# Mutating a nanobody against a DUF3768 domain-containing protein

The target was a DUF3768 domain-containing protein from Alphaproteobacteria, possibly a single domain of it: MDEDSVTKIRQLNDHARCNFADCQIVLTRAVQKLENLDCLFTQIQQFDVFTQANDPYGEHDFGSLRFAGETIFWKIDYYDLDRRNHSPDPSDPNVTARVLTIMLGEEY

The starting nanobody, numbered sequentially along its chain, was: QVQLQESGGGLVQAGGSLRLSCAASGIITNVKAVAWYRQTPGKQRERIAIITDDGSKEYVDSVKGRFTISRDDAKNTMYLQMNSLIPEDTAVYYCNLWLLDGELLLLFWGRGTQVTVSS

Here is the predicted structure of the unmutated complex.
């Protein structure tokens, strides 16, 4: 994948996460039970701690944070528009359905 | 599959009223909650009203007593009645739907409708 494609993927992922826009937001059952979900959403939207160790390809498609005594993971997956297979080109929003899943670290 | 369409926004004088509507299309089952959010430029989207599947309603303090969330299940439509509007209520308003699909909670947002309150 060339650098232009990675940059476009990162921009699309940042847009989706920061705004909860142009993606499907999904919460696991364990996350549904947490109190103050709007605060959790804000923390995910404001997440900015990407490093070579946790984001080696620069896509901004995964992160980990602490919330309410729990380790929370968020992850963006790229599907085709029917959501049956991996997207044929994650840098092209016209062929990609993004899904942002919020889960406990133990569920990953 | 599920799509949300807001309507009823616009320009209104301070002290006036607006009623926002949110029509839901697609297969709508297992609704856990319906909510309204608003966002001003440069700020994060905030939830201002929610109605849960047990019928409970909650509001943030800044709108409590002035705004009323409701739903009409027969029409698959949700409403936000906004009274005694003030310029600080100027924002894009989004409806939000929470659906259970098995053990997963799916969240849907509309594209928003602008409300502008002039002094």
């Amino acid at each position: 994948m060339d650098e232009d494609s990675v940059t476009k993927i990162r921009q699309l992922n940042d847009h989706a996460r920061c705004n909860f826009a142009d993606c499907q937001i999904v919460l696991t059952r364990a996350v549904q039970k947490l109190e103050n979900l709007d605060c959790l959403f804000t923390q995910i939207q404001q997440f900015d701690v990407f490093t070579q160790a946790n984001d080696p390809y620069g896509e901004h498609d995964f992160g980990s944070l602490r919330f309410a005594g729990e380790t929370i993971f968020w992850k963006i997956d790229y599907y085709d528009l029917d959501r049956r297979n991996h997207s044929p080109d994650p840098s092209d929003p016209n062929v990609t359905a993004r899904v942002l899943t919020i889960m406990l670290g133990e569920e990953y | 599959q599920v799509q949300l369409q807001e309507s009823g926004g616009g320009l209104v004088q301070a002290g006036g009223s607006l009623r926002l509507s949110c029509a839901a299309s697609g297969i709508i089952t297992n609704v856990k909650a319906v909510a309204w959010y608003r966002q001003t430029p440069g700020k994060q989207r905030e939830r201002i009203a929610i109605i849960t599947d047990d019928g409970s309603k909650e509001y943030v303090d800044s709108v409590k007593g002035r705004f009323t969330i409701s739903r009409d299940d027969a029409k698959n439509t949700m409403y936000l009645q906004m009274n005694s509007l003030i310029p600080e209520d100027t924002a894009v308003y989004y409806c939000n739907l929470w659906l259970l699909d098995g053990e997963l909670l799916l969240l849907f947002w509309g594209r928003g409708t602008q409300v502008t309150v002039s002094s």

All structures and binding effects described here were predicted by computation, and none was measured.

Trial 1 made the mutation L106R in the binder's CDR3 loop, and the variant was predicted to bind better. Leucine had rested against Q24 and V26 on a target strand. Arginine gave up V26 but added a hydrogen bond to Q24, which may have outweighed the cost of bringing its positive charge near target R83. Elsewhere, binder W109 gained contact with target F41, and binder W98 lost contact with target L37. The variant became the parent sequence.

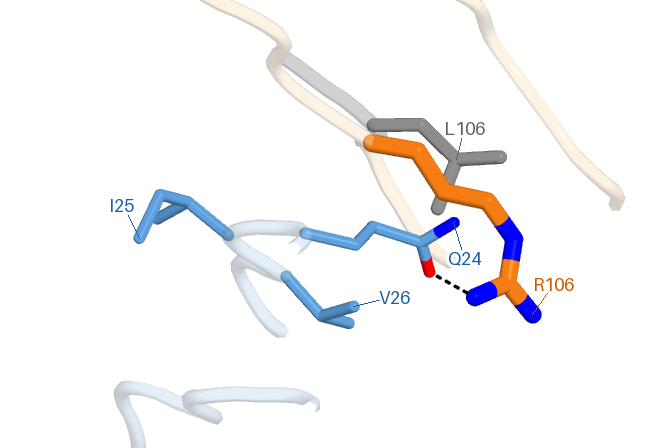
L106R is shown with the old side chain in gray, the new one in orange, and target Q24, I25 and V26 in blue. Only one of the repeated predictions is pictured each time, with dashes for its possible hydrogen bonds; the text goes by what most predictions agree on, which may be fewer bonds.

Trial 2 tried R106K, and the modelled interaction got weaker. Lysine kept the positive charge and still touched target Q24, but lost the side-chain hydrogen bond to it. A bond gained between the backbone of binder L107 and Q24 apparently did not compensate. Charge alone therefore seemed unlikely to explain arginine's advantage, and R106 stayed.

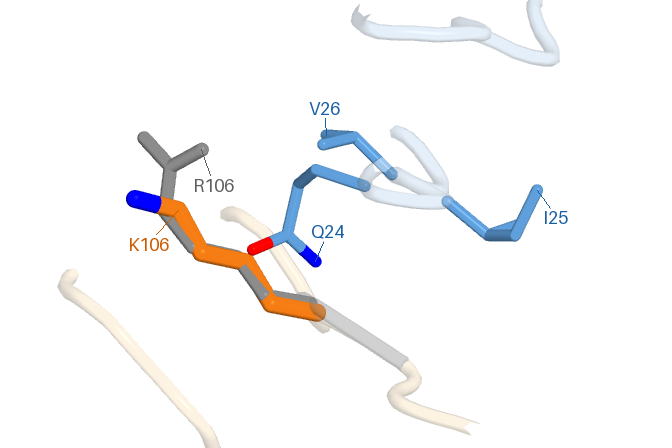
R106K is shown beside target Q24, I25 and V26.

Trial 3 introduced V34M in CDR1 and left predicted binding about the same. Neither valine nor methionine made a lasting contact with the target, so the longer side chain had no evident way to help. The parent sequence kept V34.

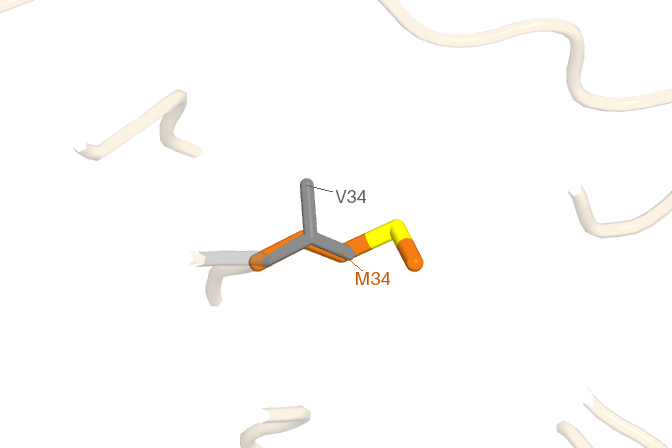
V34M is shown with no target residue near enough to draw.

In trial 4, the CDR3 mutation L105H underperformed badly in silico. Leucine had formed a backbone-to-backbone hydrogen bond with target L27 while nestling against L27 and Q32. With histidine, the binder could not be placed reliably on the target, so its new contacts were unknown. A rigid, more polar ring was plausibly a poor partner for the nonpolar side chain of L27. The mutation was discarded.

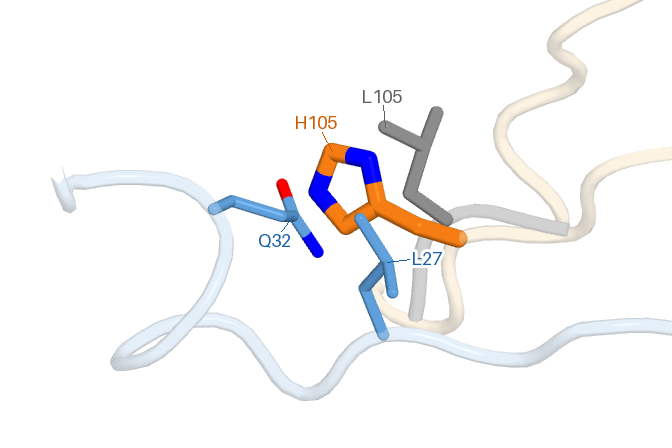
L105H is overlaid on the parent's pose, next to target L27 and Q32.

Trial 5 tested L100R, also in CDR3, and the modelled interaction got stronger. Leucine had only grazed Q32 on a target helix, whereas the longer arginine formed a hydrogen bond to it. That bond probably accounted for the gain, although it came with costs. The new charge lay near target R29, binder R47 lost its salt bridge to target D38, and binder L105 lost its packing against target L27. L100R joined L106R in the parent sequence.

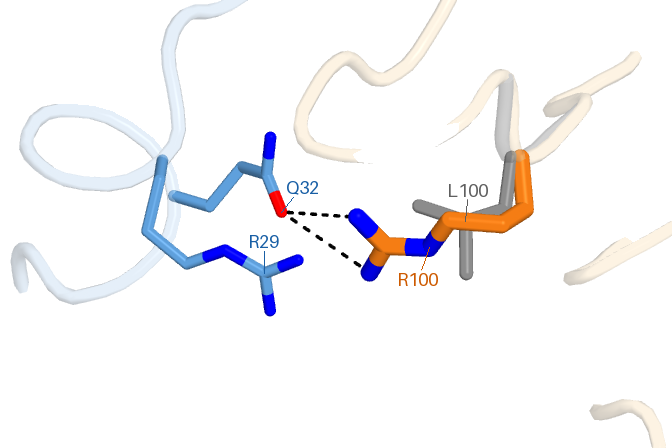
L100R is shown with target R29 and Q32.

Trial 6 made L107N in CDR3, and this variant was predicted to bind far worse. Leucine had paired its backbone with that of target I25 and set its side chain against target L27 and F41. The asparagine variant yielded no dependable binding arrangement. Asparagine is close to leucine in size, which suggested that the trouble lay in offering a polar amide to a hydrophobic patch. L107 was retained.

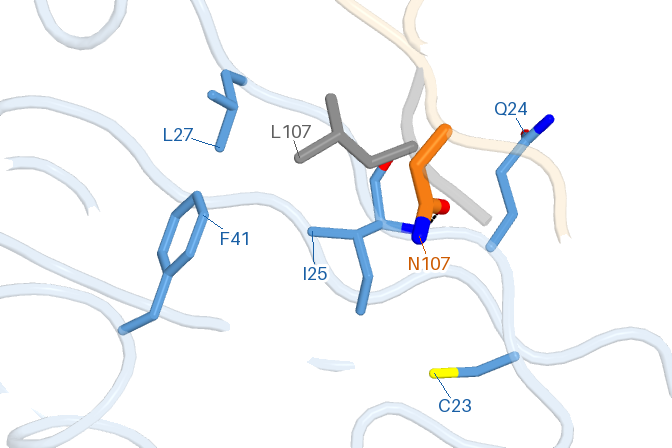
L107N is shown among target C23, Q24, I25, L27 and F41.

With R106Y in trial 7, the modelled interaction became much weaker. Tyrosine touched target Q24 and V26, as arginine did in this parent, and binder L107 gained packing against target I25. The charge near target R83 was gone, but so was the hydrogen bond to Q24. Losing that bond fitted the direction of the result, though the contacts did not explain its size. The parent sequence was unchanged.

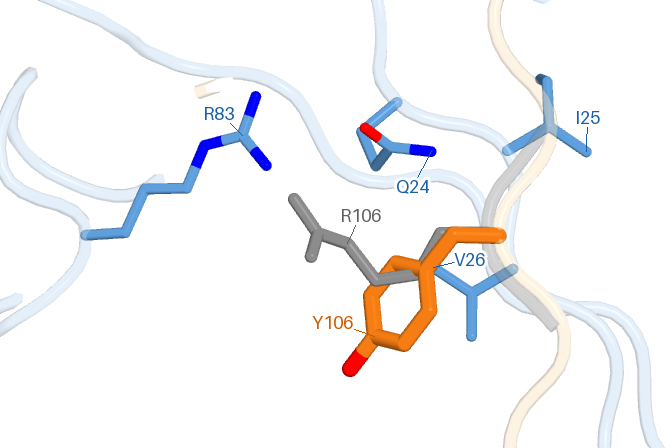
R106Y is shown with target Q24, I25, V26 and R83.

Trial 8 repeated R106K, now alongside binder R100, and it again underperformed in silico. Lysine stayed against target Q24 but lost the hydrogen bond to it and the contact with V26, while binder L105 regained its packing on target L27. Relief from the like charge of target R83 was seemingly not worth the lost bond. Arginine remained.

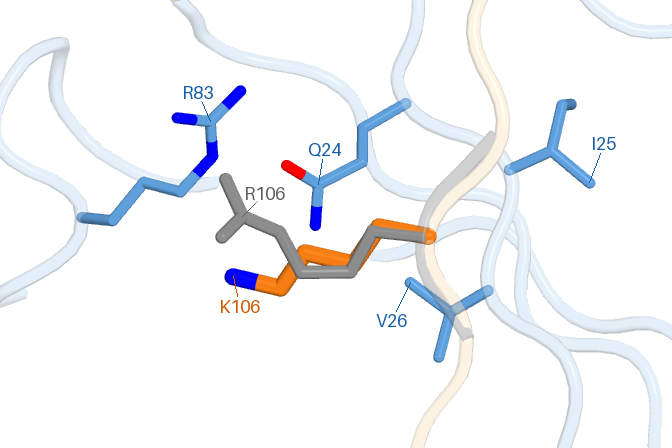
R106K is shown near target Q24, I25, V26 and R83.

Trial 9 placed G102S in CDR3, with no appreciable change in predicted binding. Neither residue engaged the target steadily. Replacing glycine can strain a loop by restricting its backbone angles, but this position appeared to tolerate a small side chain. The mutation was not carried forward.

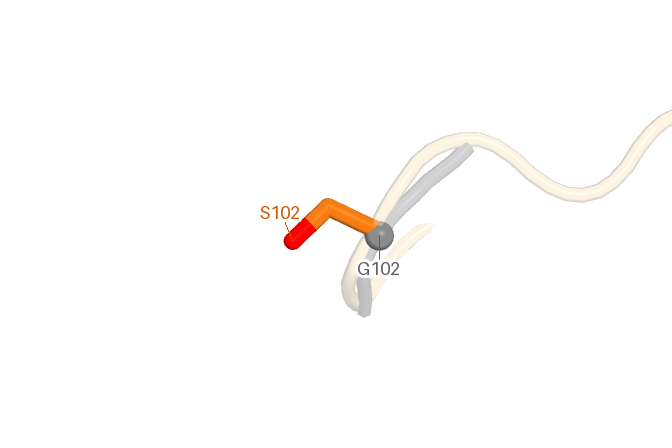
G102S is shown without target residues, as none lay close enough.

In trial 10, F108S in CDR3 performed about as well as the parent in silico. Phenylalanine had leaned on target Q24, which serine scarcely reached. Removing a whole aromatic ring to so little effect suggested that this contact contributed little, since a residue can touch a target without doing much to hold it. F108 stayed in the parent sequence.

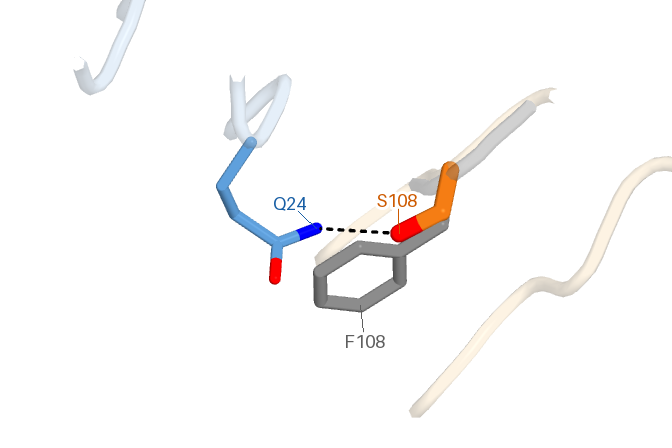
F108S is shown next to target Q24.

Trial 11 tried L104I in CDR3, and the modelled interaction was essentially unchanged. Leucine had covered target V26 and T28, while isoleucine kept only V26. Binder W98 picked up contact with target L27, and binder E103 stopped packing against target R29. These small shifts may have balanced out, and the parent sequence kept L104.

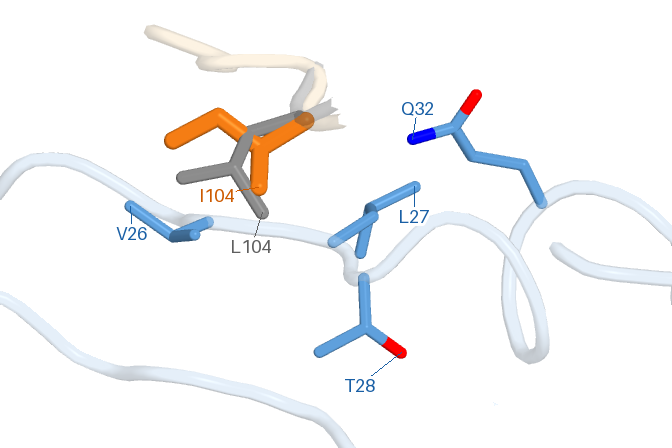
L104I is shown with target V26, L27, T28 and Q32.

Trial 12 introduced R106N, which outperformed the parent in silico. Asparagine preserved both the hydrogen bond and the packing with target Q24. It let go of target V26, but no longer held a positive charge near target R83. The likely benefit was that it removed the repulsion while keeping the bond, a combination that neither lysine nor tyrosine had offered. The parent sequence now carried R100 and N106.

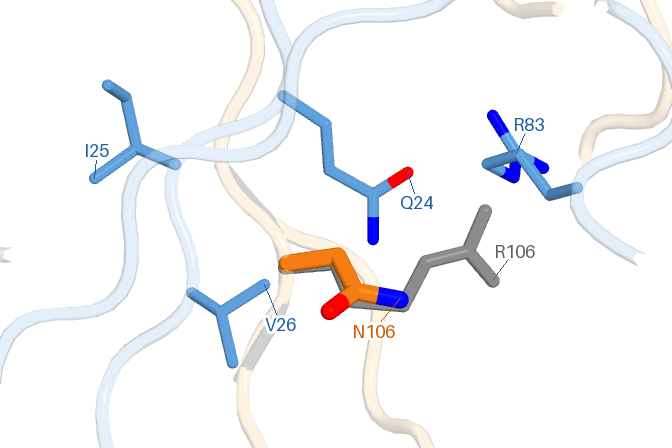
R106N is shown beside target Q24, I25, V26 and R83.

Trial 13 made N106D, and the variant was predicted to bind about equally well. Aspartate, nearly the same shape as asparagine, lay against target Q24 and hydrogen-bonded to it just as before. Its negative charge brought no salt bridge with target R83. This supported the idea that the bond to Q24 mattered more than the charge. N106 was kept.

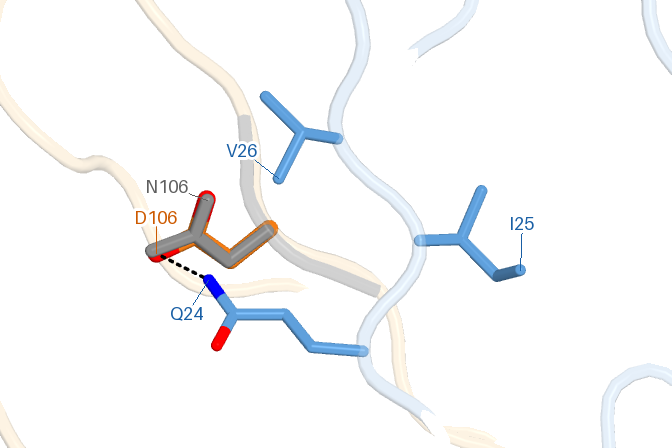
N106D is shown with target Q24, I25 and V26.

Trial 14 returned to L107N in the updated parent sequence, and the modelled interaction again got far weaker. Here leucine had been seated against target I25, L27 and F41, with its backbone bonded to I25. The variant could not be positioned with confidence, so the change at neighbouring position 106 had evidently not eased the need for a hydrophobic side chain. The mutation was dropped.

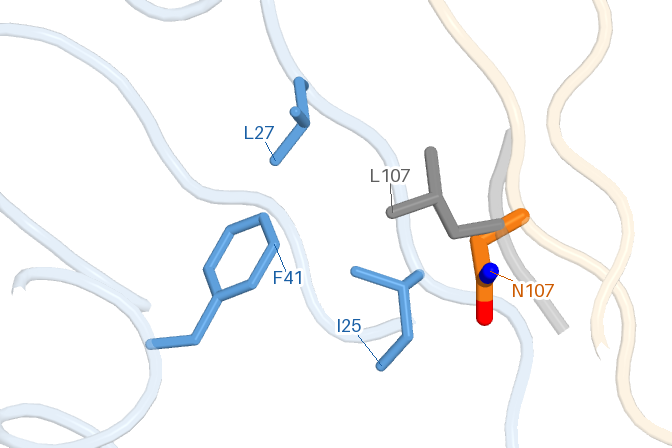
L107N is shown facing target I25, L27 and F41.

In trial 15, L107K was predicted to bind far worse. No trustworthy complex emerged to show what became of leucine's contacts with target I25, L27 and F41. Lysine has a long hydrocarbon stem, but its charged tip is costly to take out of water, and these nonpolar side chains probably offered nothing in return. Leucine stayed.

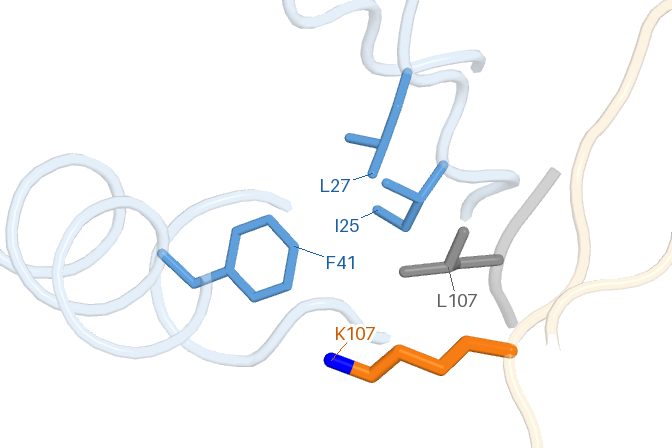
L107K is shown with target I25, L27 and F41.

Trial 16 tested L105I, which underperformed in silico. Isoleucine maintained the backbone bond to target L27 and the contacts with L27 and Q32, and binder W98 gained contact with target L27 and L37. However, binder R100 lost its hydrogen bond to Q32. Isoleucine branches closer to the backbone than leucine, and that shape may have disturbed the arrangement around Q32. The parent sequence kept L105.

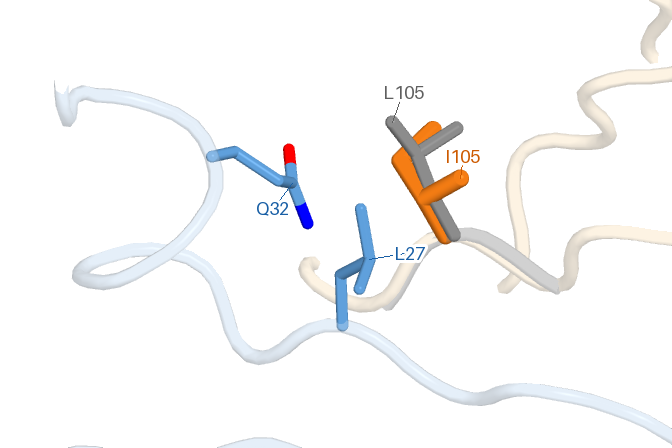
L105I is shown beside target L27 and Q32.

Trial 17 made L105Q, and the modelled interaction became much weaker. Glutamine retained leucine's contacts with target L27 and Q32 and added its own hydrogen bond to Q32, while binder W98 gained contact with L27. Binder R100 again lost its bond to Q32. Glutamine may have competed for that partner while putting a polar group beside L27, though the contacts did not fully explain so large a loss. The mutation was not adopted.

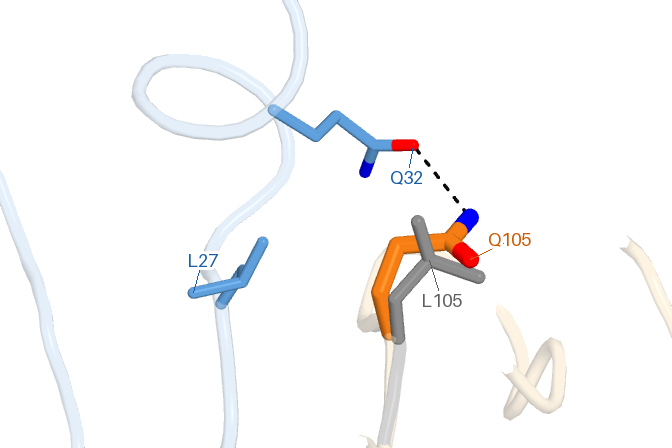
L105Q is shown with target L27 and Q32.

The best design overall came from trial 12. It differed from the start by L100R and L106N, had a confidently modelled interface, and was predicted to bind far better than the starting nanobody.

Its sequence was: QVQLQESGGGLVQAGGSLRLSCAASGIITNVKAVAWYRQTPGKQRERIAIITDDGSKEYVDSVKGRFTISRDDAKNTMYLQMNSLIPEDTAVYYCNLWLRDGELLNLFWGRGTQVTVSS

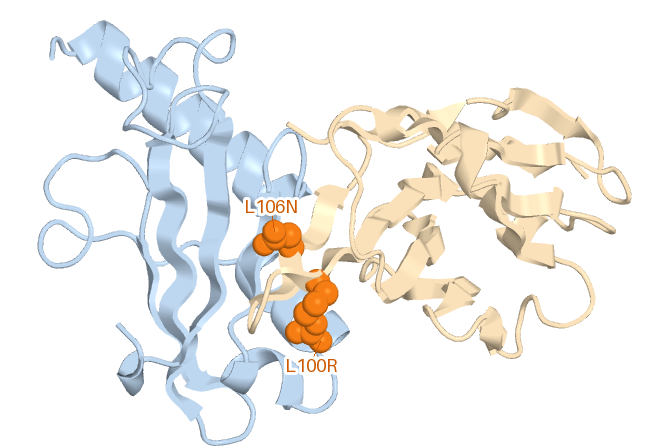
The whole final complex is shown with the target in pale blue, the binder in pale orange, and the side chains from L100R and L106N as orange spheres.

The predictions favored a binder whose CDR3 ran along the target strand from Q24 to L27, with the backbones of binder L105 and L107 bonded to target L27 and I25, respectively. Leucine was the best side chain tried at both positions, with L105 lying against target L27 and Q32 and L107 covering target I25, L27 and F41. Around this core, binder E103 and R111 formed salt bridges with target R29 and D22, binder Y37 and Q44 hydrogen-bonded to target D38 and T42, and binder W109 rested on target F20. None of those surrounding positions was mutated, so their importance remained untested.

The predicted gains came where polar side chains could hydrogen-bond to the target's glutamines: arginine at binder position 100 for Q32, and asparagine or aspartate at 106 for Q24. The mutations tried at binder positions 34, 102, 104 and 108 made little difference. The predictions argued against polar or charged replacements for L107, against histidine, glutamine or even isoleucine at 105, and against side chains at 106 that gave up the bond to target Q24, which was best made without a positive charge near target R83.